The target was a methyltransferase family protein from Desulfovibrionaceae.

Target sequence: MKDWFYNEFKQVGVDYTDKTSADHYDVQMDFRDYDEEVKRFVDRLAPADTRTMTAIDLGCGTGAFSVHAARYFRTILAVDVSREMQSIAEAKAREAGIANIEFHRGGFLGFRPAEPADVVTTKWALHHLPDYWKQAALLNVNRMLKPGGFFCLTDVIFPFDPDFEVSVQSLLDGLARDHGQEFADETALHIREEYSTFDWVITGMLERAGFKILEADTASALTTEYLCAKIETPG

Starting nanobody, numbered sequentially along its chain: DVQLQASGGGSVQAGGSLRLSCVASQNVFSDDLNGWYRQVPGSQRERVALIVVERPHYAGSVEGRFTISRDNAKNSIYLQMNNLKPEDSAVYYCRAIGKGDYWGQGTQVTVSS

All structures and binding changes described here were predicted by computation, and none was observed in an experiment.

## Mutant 1: Val53 and Tyr58

The main point about tyrosine in place of Val53 and tryptophan in place of Tyr58, both in the binder's CDR2, was that they greatly weakened the predicted interaction. Val53 had rested against target Ile231, and Tyr58 had made a backbone-to-backbone hydrogen bond with target Pro47. No reliable pose emerged to show which mutation was responsible, and the starting design remained the baseline.

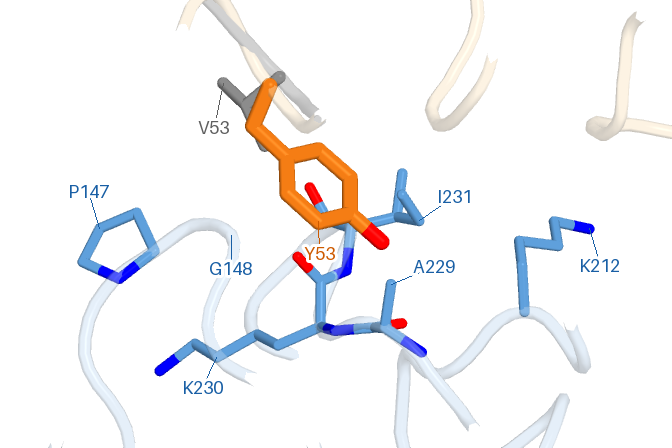
Tyrosine (orange) in place of Val53 (gray), overlaid on the baseline pose near target Pro147, Gly148 and Ile231 (blue). Throughout, dashed lines are the polar contacts of just the one model drawn; only those that persist from model to model count as bonds in the text.

## Mutant 2: Leu33 and Arg95

With isoleucine in place of Leu33 in CDR1 and lysine in place of Arg95 in CDR3, the binder showed a large loss in predicted affinity. Both original residues had engaged target Leu214, the leucine by packing and the arginine by hydrogen bonding to its backbone. The shorter lysine may have missed that bond, but the pose was uncertain and neither mutation was isolated.

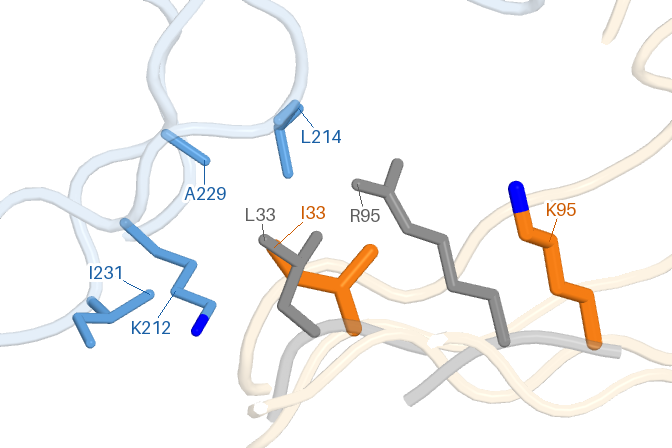
Isoleucine in place of Leu33 and lysine in place of Arg95, near target Leu214 and Ile231.

## Mutant 3: His57 and Tyr58

The binding prediction for valine in place of His57 and glutamate in place of Tyr58, both in CDR2, was a large loss. His57 had lain against target Pro47, Ala48 and Phe150. Valine may have been too short to cover this nonpolar patch, although the mutant could not be placed reliably and glutamate could also have contributed.

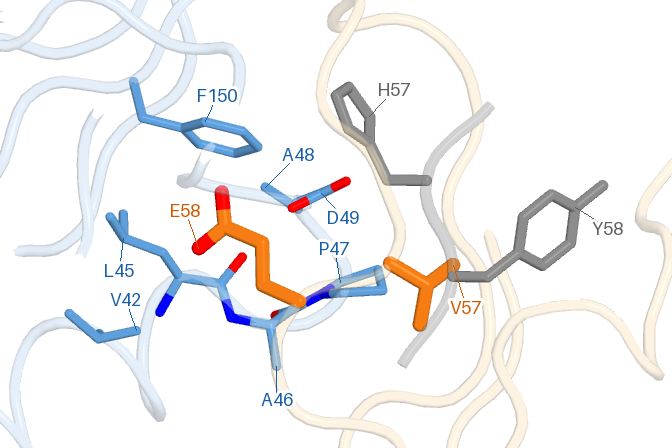
Valine in place of His57 and glutamate in place of Tyr58, overlaid on the baseline pose near target Pro47, Ala48 and Phe150.

## Mutant 4: Ile97

Phenylalanine in place of Ile97, in CDR3, sharply weakened the modelled interaction. Isoleucine had made an aliphatic contact with target Leu214, whereas the mutant found no convincing pose. The larger, rigid ring probably fitted that space poorly.

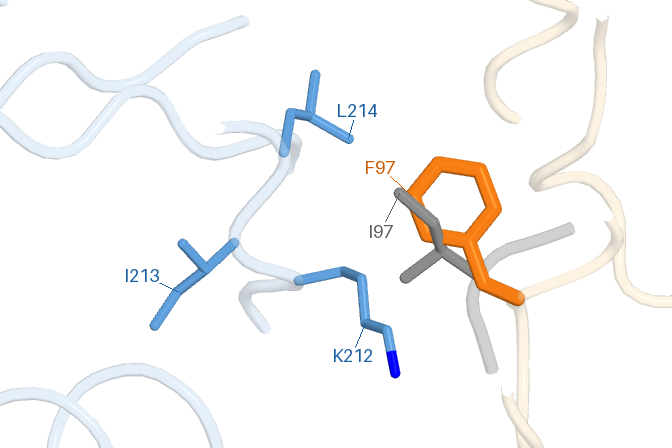
Phenylalanine in place of Ile97, beside target Lys212, Ile213 and Leu214.

## Mutant 5: Arg55 and Ile97

With methionine in place of Arg55 in CDR2 and phenylalanine in place of Ile97 in CDR3, predicted affinity fell far below the baseline. Neutral methionine could not reproduce arginine's salt bridge to target Asp118. However, phenylalanine alone had already left the pose unresolved, so the bridge's value remained unknown.

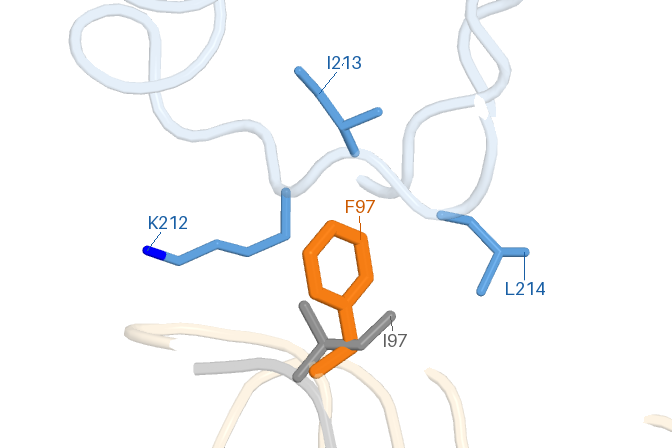
Phenylalanine in place of Ile97, overlaid on the baseline pose beside target Lys212, Ile213 and Leu214.

## Mutant 6: Val52

The computed verdict on leucine in place of Val52, in CDR2, was a large loss of binding. Valine had sat against target Gly148 and Phe150. One extra carbon left no dependable pose, suggesting that size and branching mattered beyond hydrophobicity.

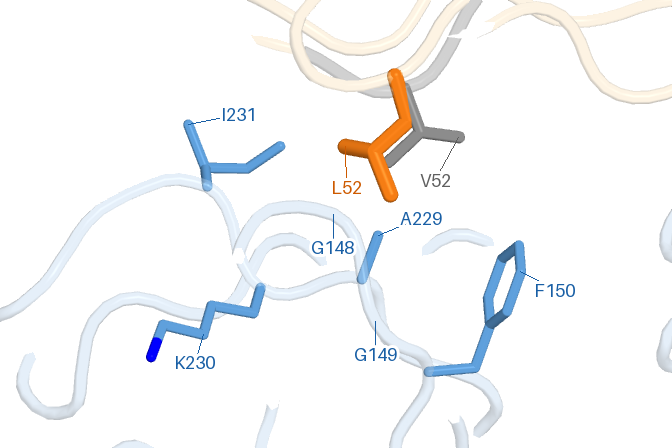
Leucine in place of Val52, overlaid on the baseline pose near target Gly148, Phe150 and Ala229.

## Mutant 7: Tyr58 and Ile97

Leucine in place of Tyr58 in CDR2, together with glutamate in place of Ile97 in CDR3, greatly weakened the predicted interaction. The original residues had supplied the backbone bond to target Pro47 and packing against target Leu214. Burying a charge beside that leucine was a plausible cost, but without a trustworthy pose neither mutation could be singled out.

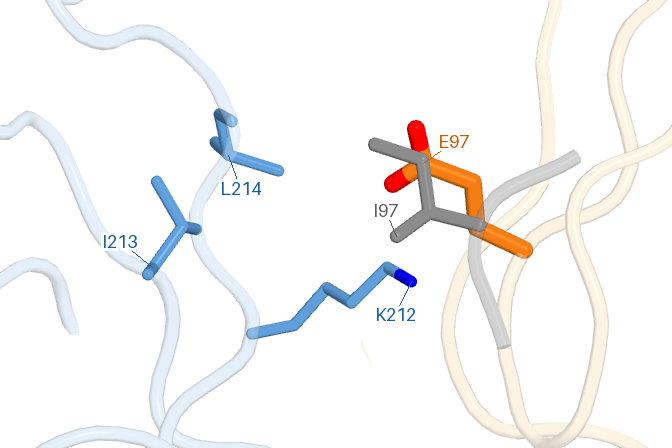
Glutamate in place of Ile97, beside target Lys212, Ile213 and Leu214.

## Mutant 8: His57

With methionine in place of His57 in CDR2, the binder showed a steep drop in computed affinity. Its placement became uncertain, suggesting that a flexible chain was a poor substitute for a flat ring against target Pro47, Ala48 and Phe150.

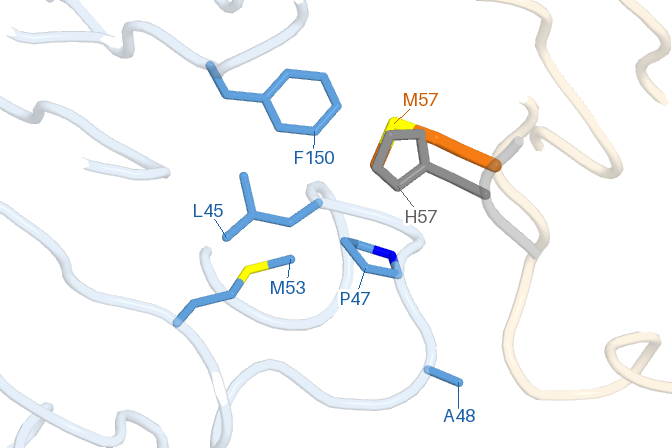
Methionine in place of His57, near target Pro47, Ala48, Met53 and Phe150.

## Mutant 9: Leu33

The binding prediction for glutamate in place of Leu33, in CDR1, was a large loss. Leucine had packed against target Leu214, and the mutant had no well-defined pose. That nonpolar neighbor probably offered little compensation for stripping water from a carboxylate.

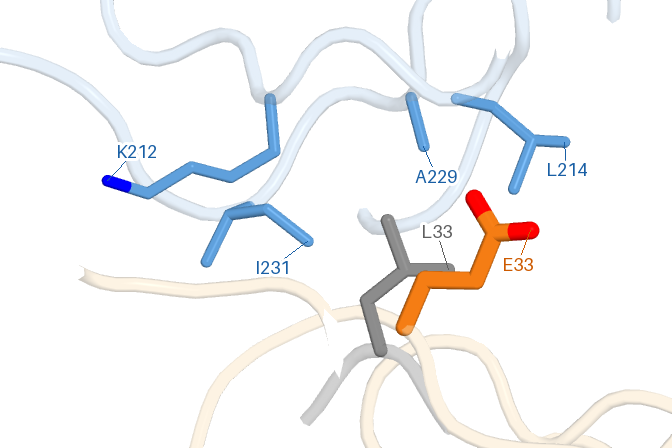
Glutamate in place of Leu33, overlaid on the baseline pose near target Leu214 and Ile231.

## Mutant 10: Leu33 and His57

The main point about isoleucine in place of Leu33 in CDR1 and tyrosine in place of His57 in CDR2 was that they greatly strengthened the predicted interaction. Ile33 kept the contact with target Leu214 and added Ile231. Tyr57 retained histidine's partners, reached target Met53 and hydrogen bonded to the backbone of target Gly148. Binder Val52 also gained contact with target Ala229.

The longer ring with its polar tip appeared to suit this patch, although either mutation could have contributed. Isoleucine's presence here made lysine the likelier problem in mutant 2. Both mutations were carried forward as the new baseline.

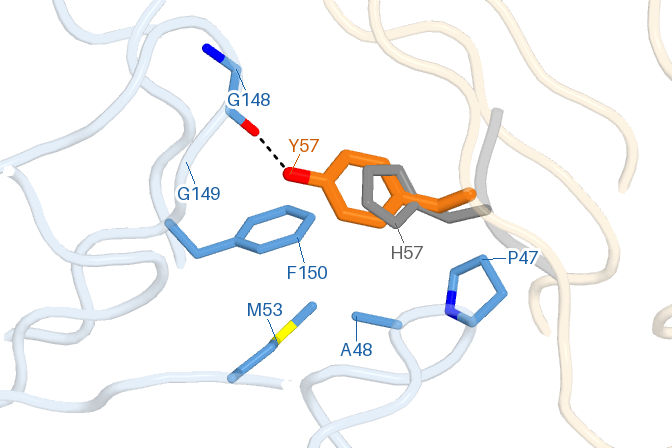
Tyrosine in place of His57, near target Pro47, Met53, Gly148 and Phe150.

## Mutant 11: Asp32 and Val53

With glutamine in place of Asp32 in CDR1 and tyrosine in place of Val53 in CDR2, predicted affinity fell relative to the new baseline. Gln32 kept target Ile231 but exchanged Lys212 for Glu232, while Tyr53 left target Ile231 for Pro147 and Gly148. Both hydrogen bonded to the backbone of target Glu232.

The pose shifted, bringing further contacts but separating binder Arg55 from target Asp118, binder Tyr57 from target Pro47, and binder Val52 from target Ala229. Those losses apparently outweighed the additions.

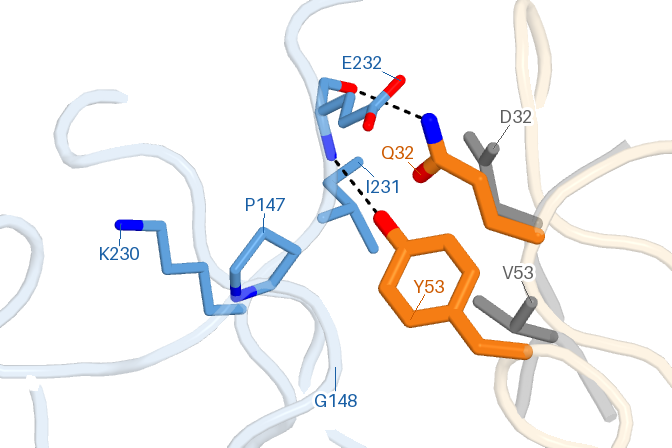
Glutamine in place of Asp32 and tyrosine in place of Val53, with the old binder overlaid on the new pose near target Pro147, Ile231 and Glu232.

## Mutant 12: Leu50

The computed verdict on phenylalanine in place of Leu50, in CDR2, was a loss of binding. Leucine had only grazed target Leu214, whereas the ring packed against it. This closer contact did not explain the decline.

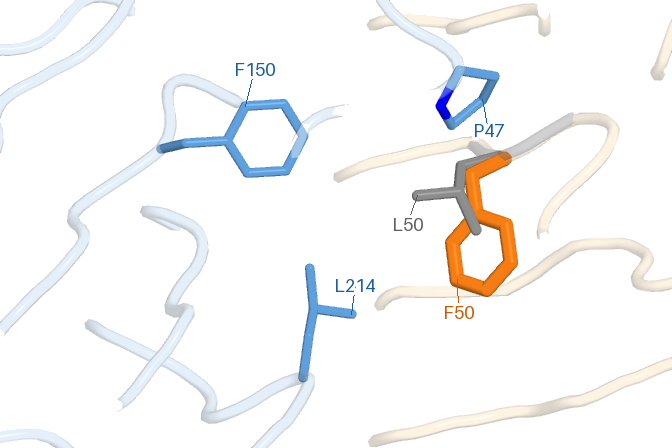
Phenylalanine in place of Leu50, near target Pro47, Phe150 and Leu214.

## Mutant 13: Leu50 and Gly98

Alanine in place of Leu50 in CDR2, with serine in place of Gly98 in CDR3, severely weakened the modelled interaction. Leu50 had brushed target Leu214, and the Gly98 backbone had hydrogen bonded to target Lys212. No credible pose remained, perhaps because of lost bulk or reduced backbone freedom.

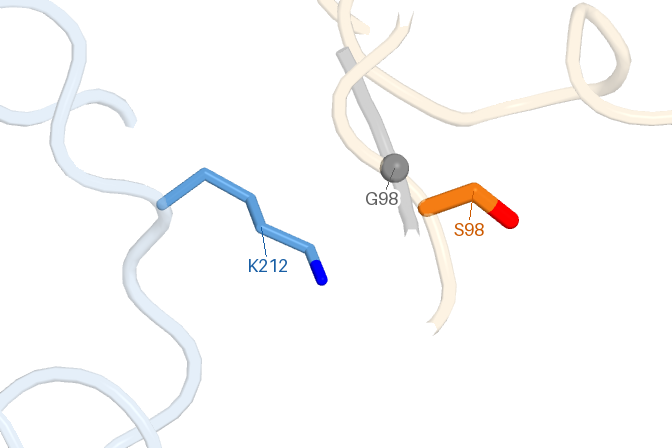
Serine in place of Gly98, beside target Lys212.

## Mutant 14: Pro56

With isoleucine in place of Pro56 in CDR2, the binder showed a gain in predicted affinity over the baseline. Neither residue touched the target consistently, and binder Val52 lost its contact with target Ala229, so the contacts did not explain the gain. Removing proline's constraint may have helped the loop settle. The mutation joined the baseline.

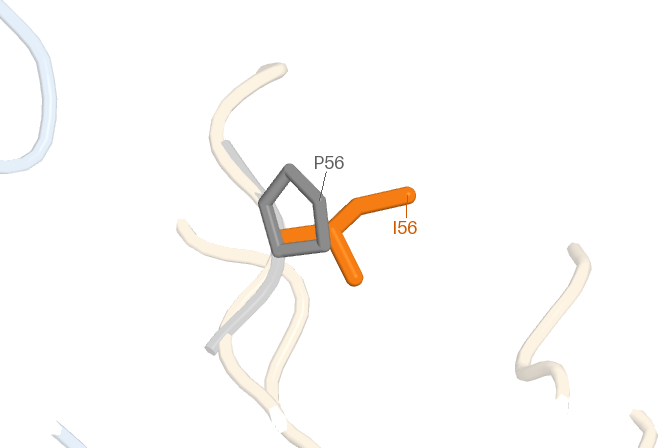
Isoleucine in place of Pro56, with no target residue close enough to draw.

## Mutant 15: Tyr57

The binding prediction for phenylalanine in place of Tyr57, in CDR2, was a large loss. The ring still met target Pro47, Ala48 and Phe150, but lost the Met53 contact and the hydrogen bond to Gly148. Binder Asp32 also parted from target Lys212. Because only the hydroxyl was removed, this pointed to its hydrogen bond as an important anchor.

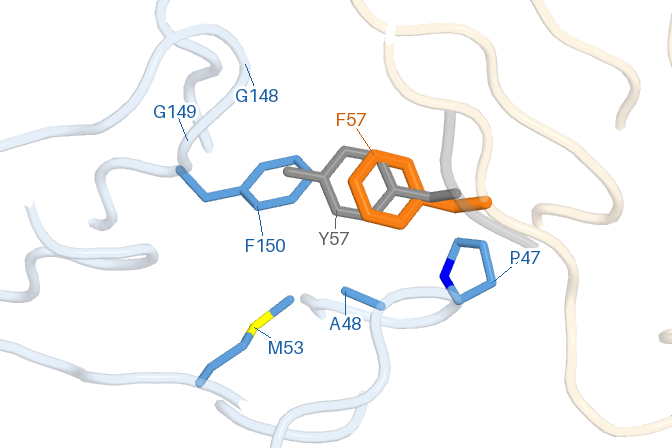
Phenylalanine in place of Tyr57, near target Pro47, Met53, Gly148 and Phe150.

## Mutant 16: Asp32 and Gly100

Histidine in place of Asp32 in CDR1, with asparagine in place of Gly100 in CDR3, weakened the predicted interaction. Asp32 had leaned on target Lys212 and Ile231, whereas His32 made no lasting contact, nor did either residue at position 100. Around the target's Ala46–Ala48 loop, binder Tyr58, Ala59 and Glu63 gained contacts while Arg47, Leu50 and Tyr57 lost some. The exchange appeared unfavorable, but could not be assigned to one mutation.

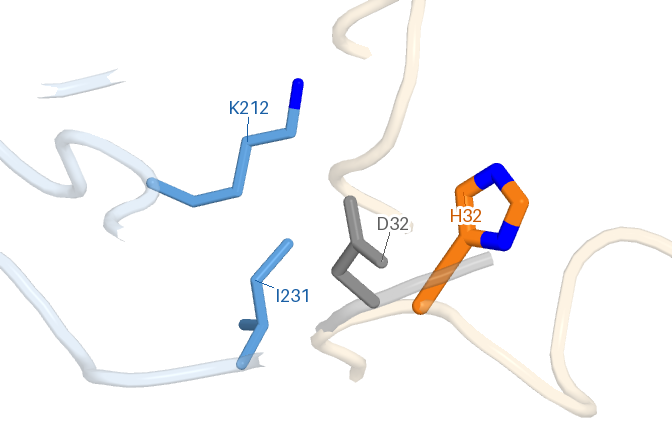
Histidine in place of Asp32, near target Lys212 and Ile231.

## Mutant 17: Ile33 and Val53

With threonine in place of Ile33 in CDR1 and tyrosine in place of Val53 in CDR2, computed affinity dropped far below the baseline. Both original residues had touched target Ile231, and Ile33 also target Leu214. The mutant could not be positioned reliably, possibly because polarity or bulk disturbed this hydrophobic cluster.

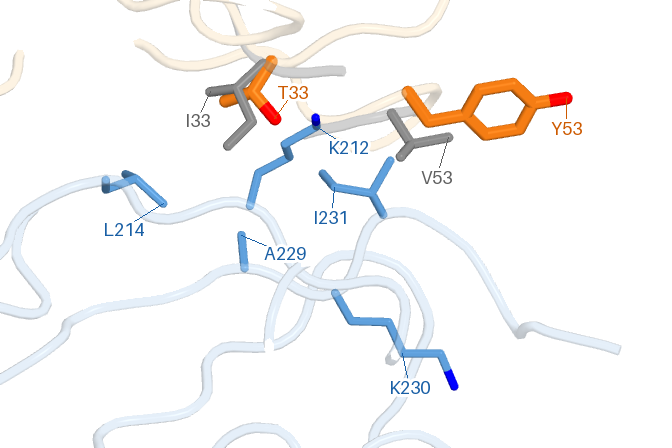
Threonine in place of Ile33 and tyrosine in place of Val53, overlaid on the baseline pose near target Leu214 and Ile231.

## What the predictions favored

The best design was mutant 14, carrying isoleucine in place of Leu33, isoleucine in place of Pro56 and tyrosine in place of His57. Its predicted binding was far better than the starting design's, with moderate confidence in the modelled interface.

Final sequence: DVQLQASGGGSVQAGGSLRLSCVASQNVFSDDINGWYRQVPGSQRERVALIVVERIYYAGSVEGRFTISRDNAKNSIYLQMNNLKPEDSAVYYCRAIGKGDYWGQGTQVTVSS

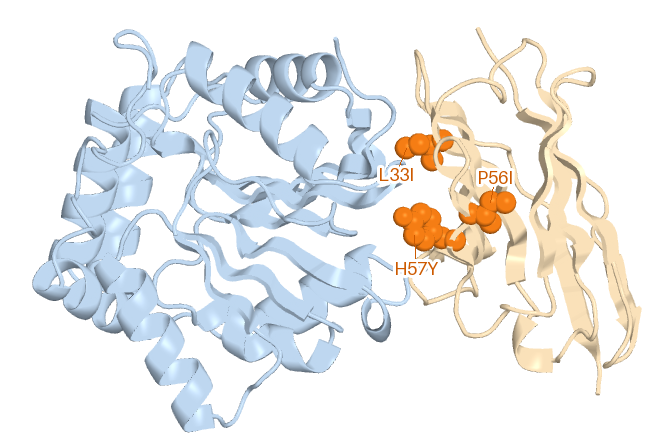
The final complex, with the target pale blue, the binder pale orange and the mutated side chains as orange spheres.

The clearest preference was for tyrosine at binder position 57, with its ring against target Pro47, Ala48 and Phe150 and its hydroxyl reaching the Gly148 backbone. The predictions also favored branched aliphatic binder residues: Ile33 and Ile97 against target Leu214, Val53 against target Ile231, and Val52 beside target Gly148. Isoleucine was preferred to proline at binder position 56 despite making no steady contact.

The best model retained salt bridges from binder Arg47 and Arg55 to target Glu215 and Asp118, respectively, and hydrogen bonds from binder Arg95 and Gly98 to target Leu214 and Lys212, although none was tested alone.

In the binder, the predictions argued against glutamate at 33, phenylalanine at 50 or 97, leucine at 52, and methionine or phenylalanine at 57. Tyrosine at 53 and replacements at 32 or 58 also accompanied predicted losses, but only in paired mutations, so the case for avoiding them was less certain.